Client: The target is a YgjP-like metallopeptidase domain-containing protein from Acetobacteraceae: MNSFPSTPVIWKRSTKAKRITLRIEPVDGNIVLTLPPRATQAQAMAFLQEHGEWVAKALASLPPKTLLKAGHSIPIEGQLAPIIHEPEAKRGCWLDDEGLHVSGAAEHTERRVRDFLHKLASKRLNNSVRHYSGAMQLFPKRVDLRDVRSRWGSCTREGRIMLSWRLVFTPPHIRDYVVIHELAHLEHFNHSPAFWTLVERFCTKGASGRLAAERWLRNNGTALLRIA

The starting nanobody, numbered sequentially rather than by an antibody scheme, is: EVQLVESGGGLVQAGGFLRLSCELRGSTFSIYDMAWFRQAPGKEREFVAGMDRLLLGLEFVKGRFTISRDNAKSTVYLQMSSLKPEDTAIYFCARVNFQLSSNPGRDADYWGRGTQVTVSS

Structure prediction before any mutation:
Amino acid sequence: MNSFPSTPVIWKRSTKAKRITLRIEPVDGNIVLTLPPRATQAQAMAFLQEHGEWVAKALASLPPKTLLKAGHSIPIEGQLAPIIHEPEAKRGCWLDDEGLHVSGAAEHTERRVRDFLHKLASKRLNNSVRHYSGAMQLFPKRVDLRDVRSRWGSCTREGRIMLSWRLVFTPPHIRDYVVIHELAHLEHFNHSPAFWTLVERFCTKGASGRLAAERWLRNNGTALLRIA
Amino acid sequence: EVQLVESGGGLVQAGGFLRLSCELRGSTFSIYDMAWFRQAPGKEREFVAGMDRLLLGLEFVKGRFTISRDNAKSTVYLQMSSLKPEDTAIYFCARVNFQLSSNPGRDADYWGRGTQVTVSS
């Protein structure tokens, strides 16, 4: 079965999985079943059917998708910006007080907006990392921007930091919290009191600012995964 | 003040079952990710199961264990069945952040004090 009832079901087999697991992938709204090596498809289907009410509730709670097309609005650095198609404009894509302007044929709008957002994200996130890396005296080995479907950021023990380009949609103080959070993992590879003390020292408004940023991401983050 | 209050631990014979409960107090339960960890004597604490608050995109089940939540009671449960002596450990409830954790199998924002589970042969 490739759907349940009308929602696509994606099957994954994983040598690391010890039981059949079920989740809703927020980016595309697909059901994802992960099977351990010895689980059958029949067992996985029975598991999915057993949890049908959960699936229905999870799907119903997904925010609507936001398309990168004229007439839609996206938050850029926390400010809602309409996408404005101007086919004859000589600039390719630019942002001003009226919104995000994009030229060329309508069929190119999505790609041009995405490219603009990735460039803006790169500029803003790299500037933020540079600033806080210097302030905190913590220097990552490498920083990558990715379209990670399940995380805003991560840090490996080797000092490689990943940040979601979708952080460009967040108000700057939320984006900076994530940057500070991942940089702090260069010193504390855990969420101990020492880790939080470090994060709160550099966050705007300290502990209250950190907690507000966490709450903001929990309340608004899924909607940002639904853009594009 | 945020508190995680665990209950349901105890002594059980191998092959038995237990249901652990964890109530979140002093915070809004429905917007947070919840998880269970355990630590056996002489071992590092290990992730057992977790549940995303908005999307059940992260349901980690360790073999014979099932996680569930009841938002109306601000409570997360760990149903443990077919228990074995190697399941003997202190079980910790935790509030987690699956979207910001670099180490989701080890990290939490807040920890409960733990509840002892002992499985005898």

Where does it sit?

Consultant: Its CDR3 lies against target residues including Arg151, Trp152, Tyr177, His181 and His191. CDR1 reaches the target's helical Arg218, and CDR2 its helical Trp54. All structures here are computed, and every verdict on binding comes from a predicted score, not a measurement.

Client: What happens with glutamate in place of Tyr32, the CDR1 residue resting on target Arg218?

Consultant: It is expected to hurt, so the starting design stays. No reliable placement emerges. Glutamate could pair with arginine, but that possibility apparently does not make up for losing a less polar side chain.

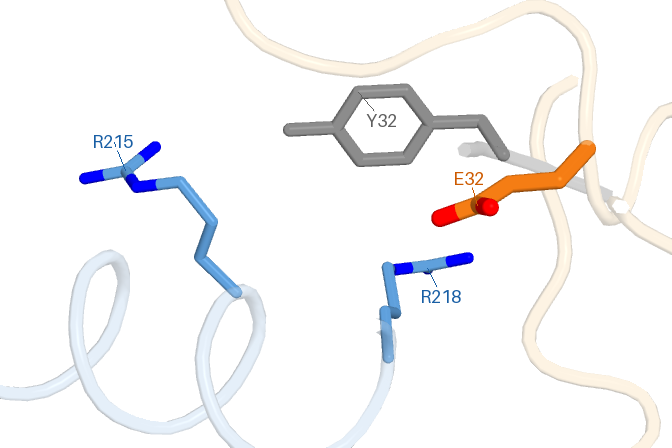
Glutamate in place of Tyr32, overlaid on the earlier pose near target Arg215 and Arg218, with the old side chain gray, the new orange and the target blue. Each close-up shows one of several predicted models, with close polar atoms joined by dashes; the discussion ignores those that don't recur across predictions.

Client: In CDR2, what about aspartate in place of Arg53, phenylalanine in place of Leu54 and isoleucine in place of Leu56?

Consultant: Arg53 has no steady partner, Leu54 grazes target Ser61 and Thr222, and Leu56 rests on target Trp54. The modelled interface improves, and all three carry forward. Phe54 and Ile56 form backbone hydrogen bonds with the target strand at Ile24 and Leu22, respectively. Phe54 nestles among target Ile24, Ala58, Leu62 and Thr222, while Ile56 meets target Phe47, His51 and Trp54. Strand pairing backed by hydrophobic packing probably helps, though no single mutation can take the credit.

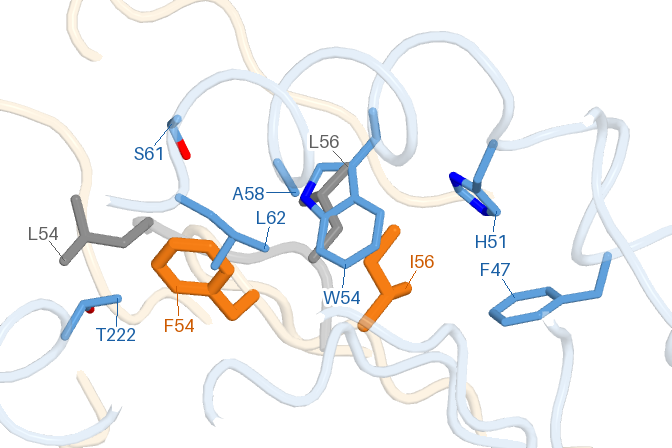
Phenylalanine in place of Leu54 and isoleucine in place of Leu56, overlaid in the new pose near target Phe47, Trp54, Leu62 and Thr222.

Client: And glutamine in place of Glu59, which brushes target Lys18 and Arg19 from CDR2?

Consultant: Predicted affinity is higher, and the mutation is kept. Gln59 brushes the same residues, so the contacts do not explain the gain.

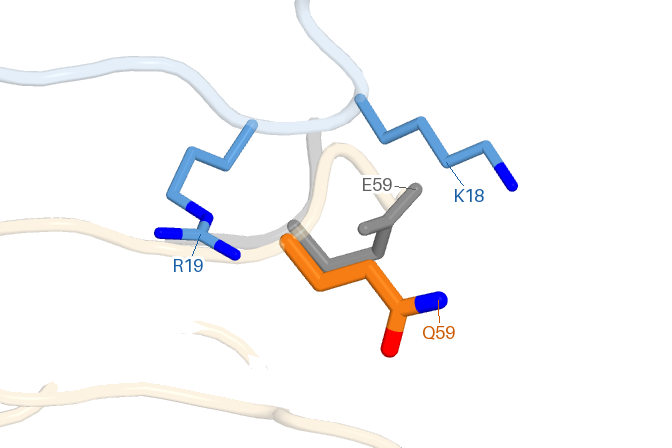
Glutamine in place of Glu59, beside target Lys18 and Arg19.

Client: How about isoleucine in place of Leu55, proline in place of Leu100 and alanine in place of Ser102?

Consultant: Leu55 in CDR2 lies on target Thr21 and Arg23. In CDR3, Leu100 contacts target Tyr177, Val178 and His181, while Ser102 touches target Phe189 and hydrogen-bonds to the Cys155 backbone. This design is far inferior by the score and is dropped. Its placement is uncertain. Proline may distort CDR3, but its effect is not isolated.

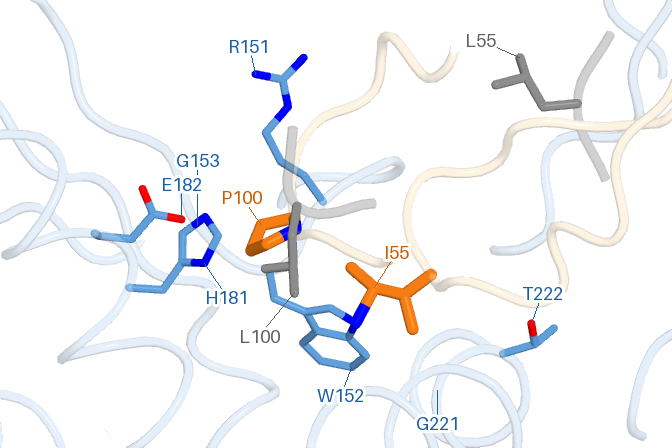
Proline in place of Leu100 and isoleucine in place of Leu55, with target Trp152, His181 and Thr222.

Client: What about leucine in place of Tyr32, with serine in place of Leu58?

Consultant: Tyr32 rests on target Arg218; Leu58 in CDR2 pairs its backbone with target Ile20 and touches target Phe47. The modelled interaction gets much weaker, so the pair is set aside. Both new residues retain those contacts, but binder Phe60 loses its packing against target Arg38, Ala39 and Gln43. Whether that causes the drop is unclear.

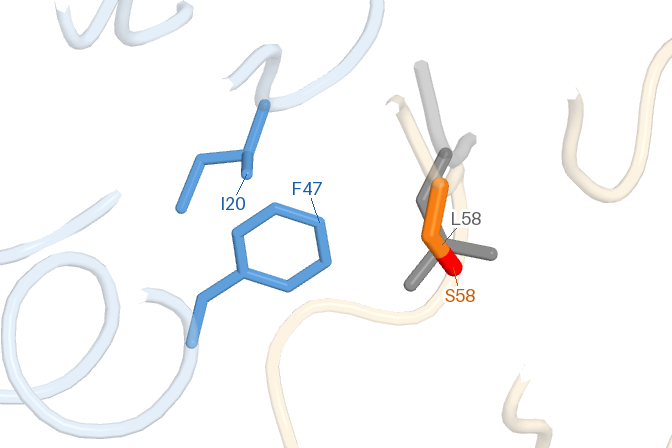
Serine in place of Leu58, beside target Ile20 and Phe47.

Client: And leucine in place of Tyr32, methionine in place of Leu55 and leucine in place of Gly105?

Consultant: Tyr32 lies on target Arg218, Leu55 on target Thr21 and Arg23, and Gly105 in CDR3 skims target Arg19. The result is superior by the score and becomes the best design so far. Leu32 only grazes Arg218, Met55 keeps the same partners, and Leu105 has no consistent one. Binder Asp109 gains a hydrogen bond to target Trp196 and no longer sits close to the like-charged target Glu214. The benefit may therefore be indirect.

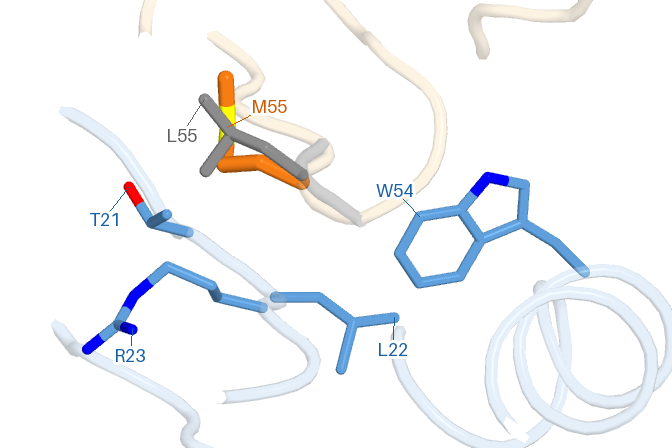
Methionine in place of Leu55, near target Thr21, Leu22, Arg23 and Trp54.

Client: Phe98 in CDR3 only skims target Ser150 and Arg151. What does glycine in place of Phe98 do?

Consultant: The modelled interface deteriorates sharply, and Phe98 stays. The binder finds no dependable position. Perhaps the ring supports the loop's shape, which glycine would loosen.

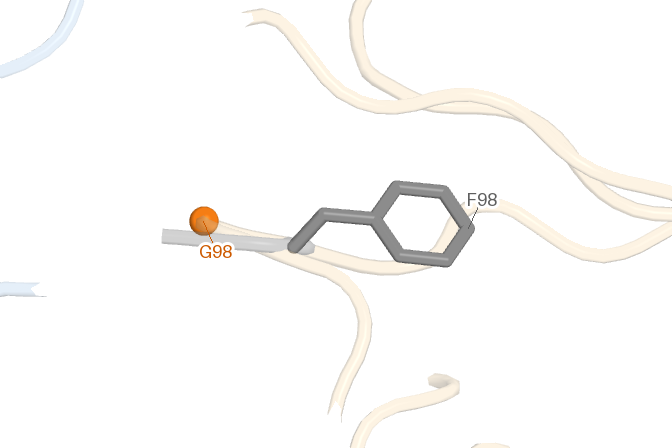
Glycine in place of Phe98, overlaid on the earlier pose, with no target residue near enough to draw.

Client: What about glutamate in place of Asp107, a CDR3 residue that lies against target His191 and bonds to it through its backbone?

Consultant: Predicted affinity is much lower, so aspartate remains. Glu107 keeps those contacts and adds hydrogen bonds to target His181 and His191, while binder Asp109 loses its bond to target Trp196. The longer side chain may shift the loop unfavorably despite the added bonds.

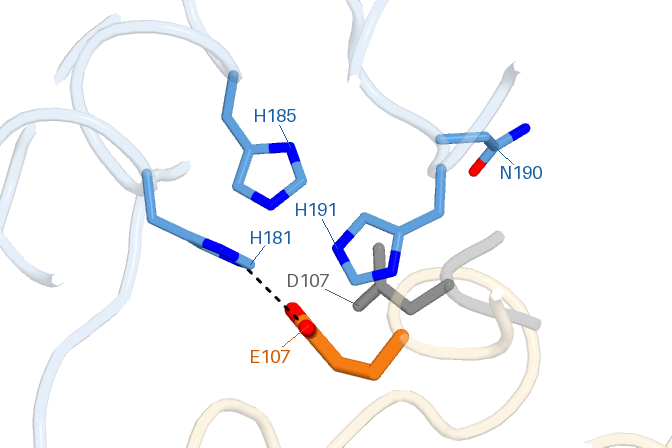
Glutamate in place of Asp107, among target His181, His185, Asn190 and His191.

Client: And threonine in place of Gly57, with tyrosine in place of Ser101?

Consultant: Gly57 in CDR2 lightly touches target Arg19, Ile20 and Thr21; Ser101 in CDR3 grazes target Arg151. The pair is expected to hurt considerably and is not kept. Thr57 hydrogen-bonds to target Thr21, and Tyr101 to target His181. However, binder Gln99 loses its backbone pairing with target Trp152, and binder Leu100 leaves target Tyr177. The bulky tyrosine may displace CDR3, though either mutation could contribute.

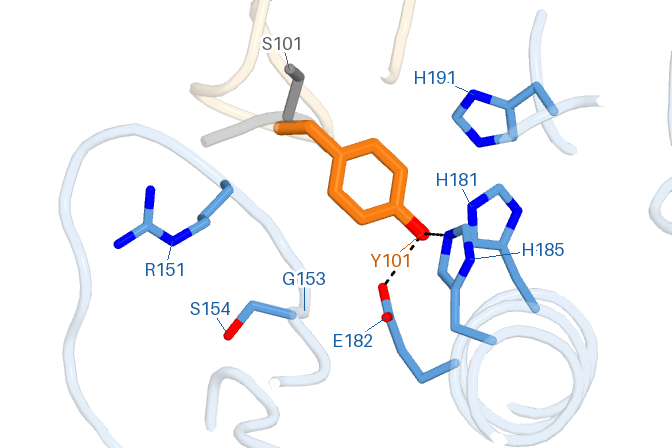
Tyrosine in place of Ser101, near target Arg151, His181, Glu182 and His185.

Client: How do leucine in place of Ile31 and histidine in place of Asp52 fare?

Consultant: Ile31 in CDR1 leans on target Arg215, and Asp52 in CDR2 brushes target Trp54. By the score the design is far inferior, and it is discarded. With no trustworthy placement, contacts cannot say why.

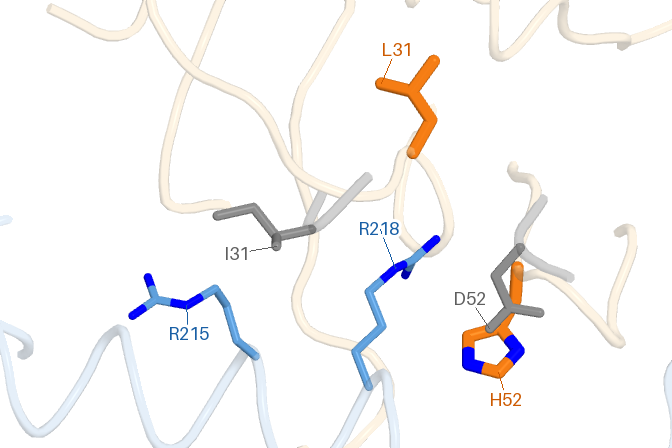
Leucine in place of Ile31 and histidine in place of Asp52, overlaid on the earlier pose with target Arg215 and Arg218.

Client: What about valine in place of Leu32, asparagine in place of Gln59 and threonine in place of Ser102?

Consultant: Each old residue touches the target lightly: Leu32 at Arg218, Gln59 at Lys18 and Arg19, Ser102 at Arg151. The modelled interaction gets far weaker, and none carries forward. No clear binding arrangement emerges. Valine and threonine branch near the backbone and might strain their loops, but that is conjecture.

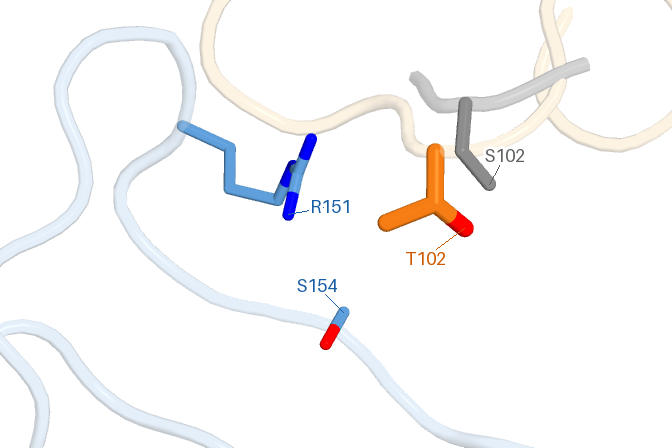
Threonine in place of Ser102, beside target Arg151 and Ser154.

Client: And tryptophan in place of Asp107, against target His191?

Consultant: Predicted affinity is far lower, so Asp107 stays. The binder's position becomes uncertain. As with glutamate, a side chain larger than aspartate may fit poorly here.

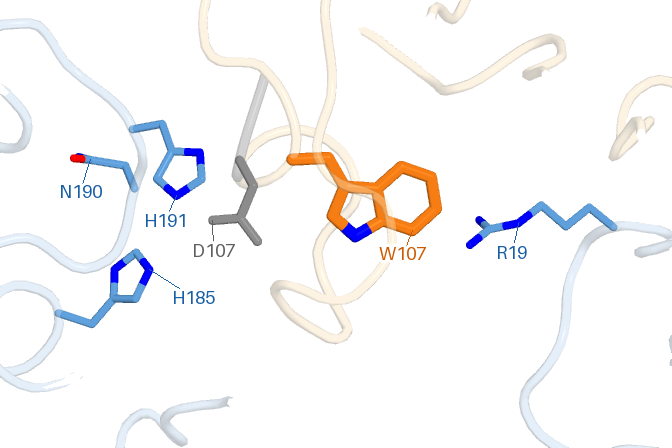
Tryptophan in place of Asp107, overlaid on the earlier pose near target Arg19, His185, Asn190 and His191.

Client: What follows from serine in place of Asp53, leucine in place of Phe54 and serine in place of Ile56?

Consultant: Asp53 skims target Trp54, Ala58 and Arg218, while Phe54 and Ile56 pair with the target strand and cover the neighboring hydrophobic surface. The modelled interface deteriorates greatly, and the design is dropped. The binder shifts: Ser53 grazes target Ser150 and Arg218, Leu54 moves to target Ser150, Trp152 and Leu225, and Ser56 has no stable partner. Binder Leu58 also loses its pairing with target Ile20. This suggests that the larger hydrophobic side chains hold CDR2 along the strand.

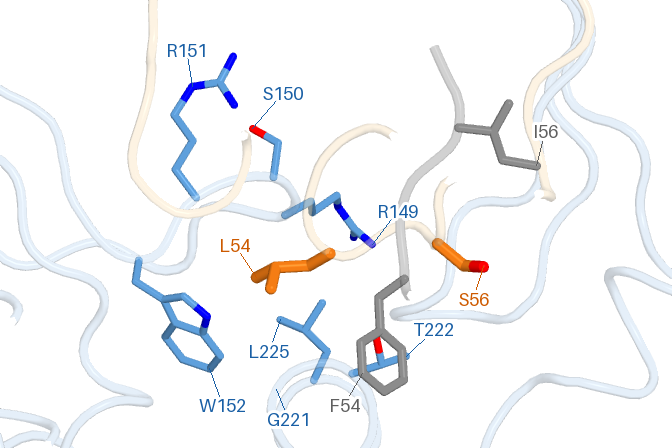
Leucine in place of Phe54 and serine in place of Ile56, overlaid in the new pose near target Ser150, Trp152, Thr222 and Leu225.

Client: How about leucine in place of Met51, with glutamine in place of Leu100?

Consultant: Met51 in CDR2 grazes target Trp54, and Leu100 sits against target Tyr177 and His181. Together they are expected to hurt badly, so neither is kept. There is no convincing placement. A polar amide may suit those rings less well than leucine, though the mutation at 51 could also matter.

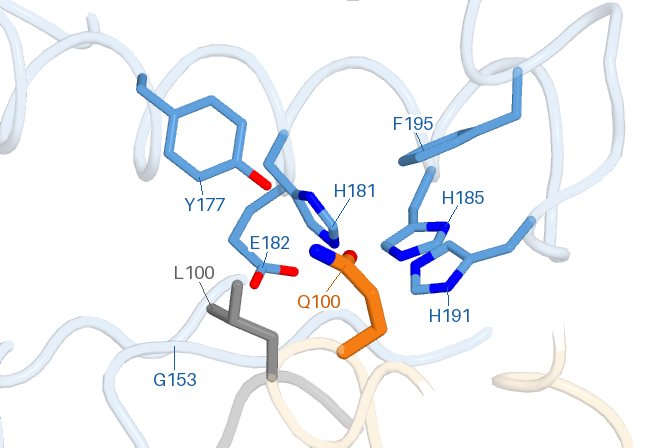
Glutamine in place of Leu100, overlaid on the earlier pose near target Tyr177, His181 and His185.

Client: And lysine in place of Gly57, with serine in place of Leu58?

Consultant: Gly57 skims target Arg19 through Thr21, and Leu58 contacts target Ile20 and Phe47. The modelled interaction gets stronger, and both carry forward. Lys57 lies along target Arg19 and hydrogen-bonds to Thr21, while Ser58 preserves leucine's contacts. Binder Gln59 gains a hydrogen bond to target Arg19, and binder Val61 meets target Ile20. A closer fit along the strand may be the reason. Ser58 and lost binder Phe60 contacts also occur in an earlier, much inferior design, so their effect seems to depend on context.

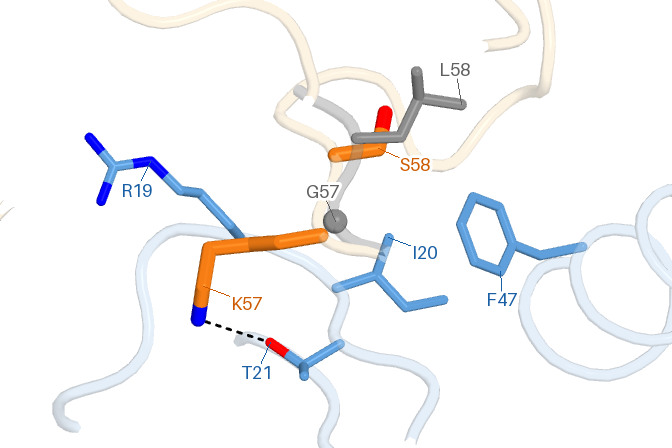
Lysine in place of Gly57 and serine in place of Leu58, with target Arg19, Ile20, Thr21 and Phe47.

Client: What about glutamate in place of Asp52, with lysine in place of Asp107?

Consultant: Their backbones hydrogen-bond to target Trp54 and His191, respectively. The design is far inferior by the score to the best design so far and is not kept. It cannot be placed reliably. Both replacements are longer and may crowd their sites, consistent with the other mutations at 107.

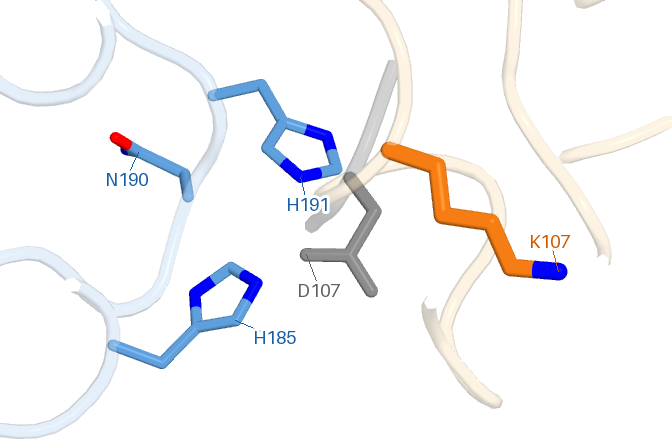
Lysine in place of Asp107, near target His185, Asn190 and His191.

Client: Which design is best overall?

Consultant: It carries Leu32, Asp53, Phe54, Met55, Ile56, Lys57, Ser58, Gln59 and Leu105, with a confidently modelled interface and much higher predicted affinity than the start. Its sequence is: EVQLVESGGGLVQAGGFLRLSCELRGSTFSILDMAWFRQAPGKEREFVAGMDDFMIKSQFVKGRFTISRDNAKSTVYLQMSSLKPEDTAIYFCARVNFQLSSNPLRDADYWGRGTQVTVSS

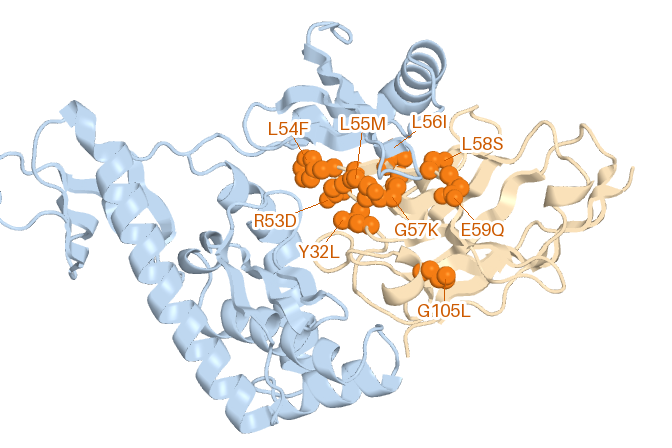
The whole final complex, with the target pale blue, the binder pale orange and side chains differing from the start as orange spheres.

Client: What does this target want from a binder?

Consultant: The predictions favor a CDR2 whose backbone at 54, 56 and 58 pairs with target Ile24, Leu22 and Ile20. They favor an aromatic residue at binder position 54, hydrophobic ones at 55 and 56, lysine at 57 together with serine at 58, and glutamine over glutamate at 59.

In CDR3, they favor polar Gln99 bonding to target Trp152, hydrophobic Leu100 against target Tyr177 and His181, and short Asp107 at target His191. They disfavor glutamate at binder position 32, glycine at 98 and larger residues at 107. Less certainly, because these mutations come in groups, they also argue against shrinking 54 and 56, proline or glutamine at 100, and tyrosine at 101.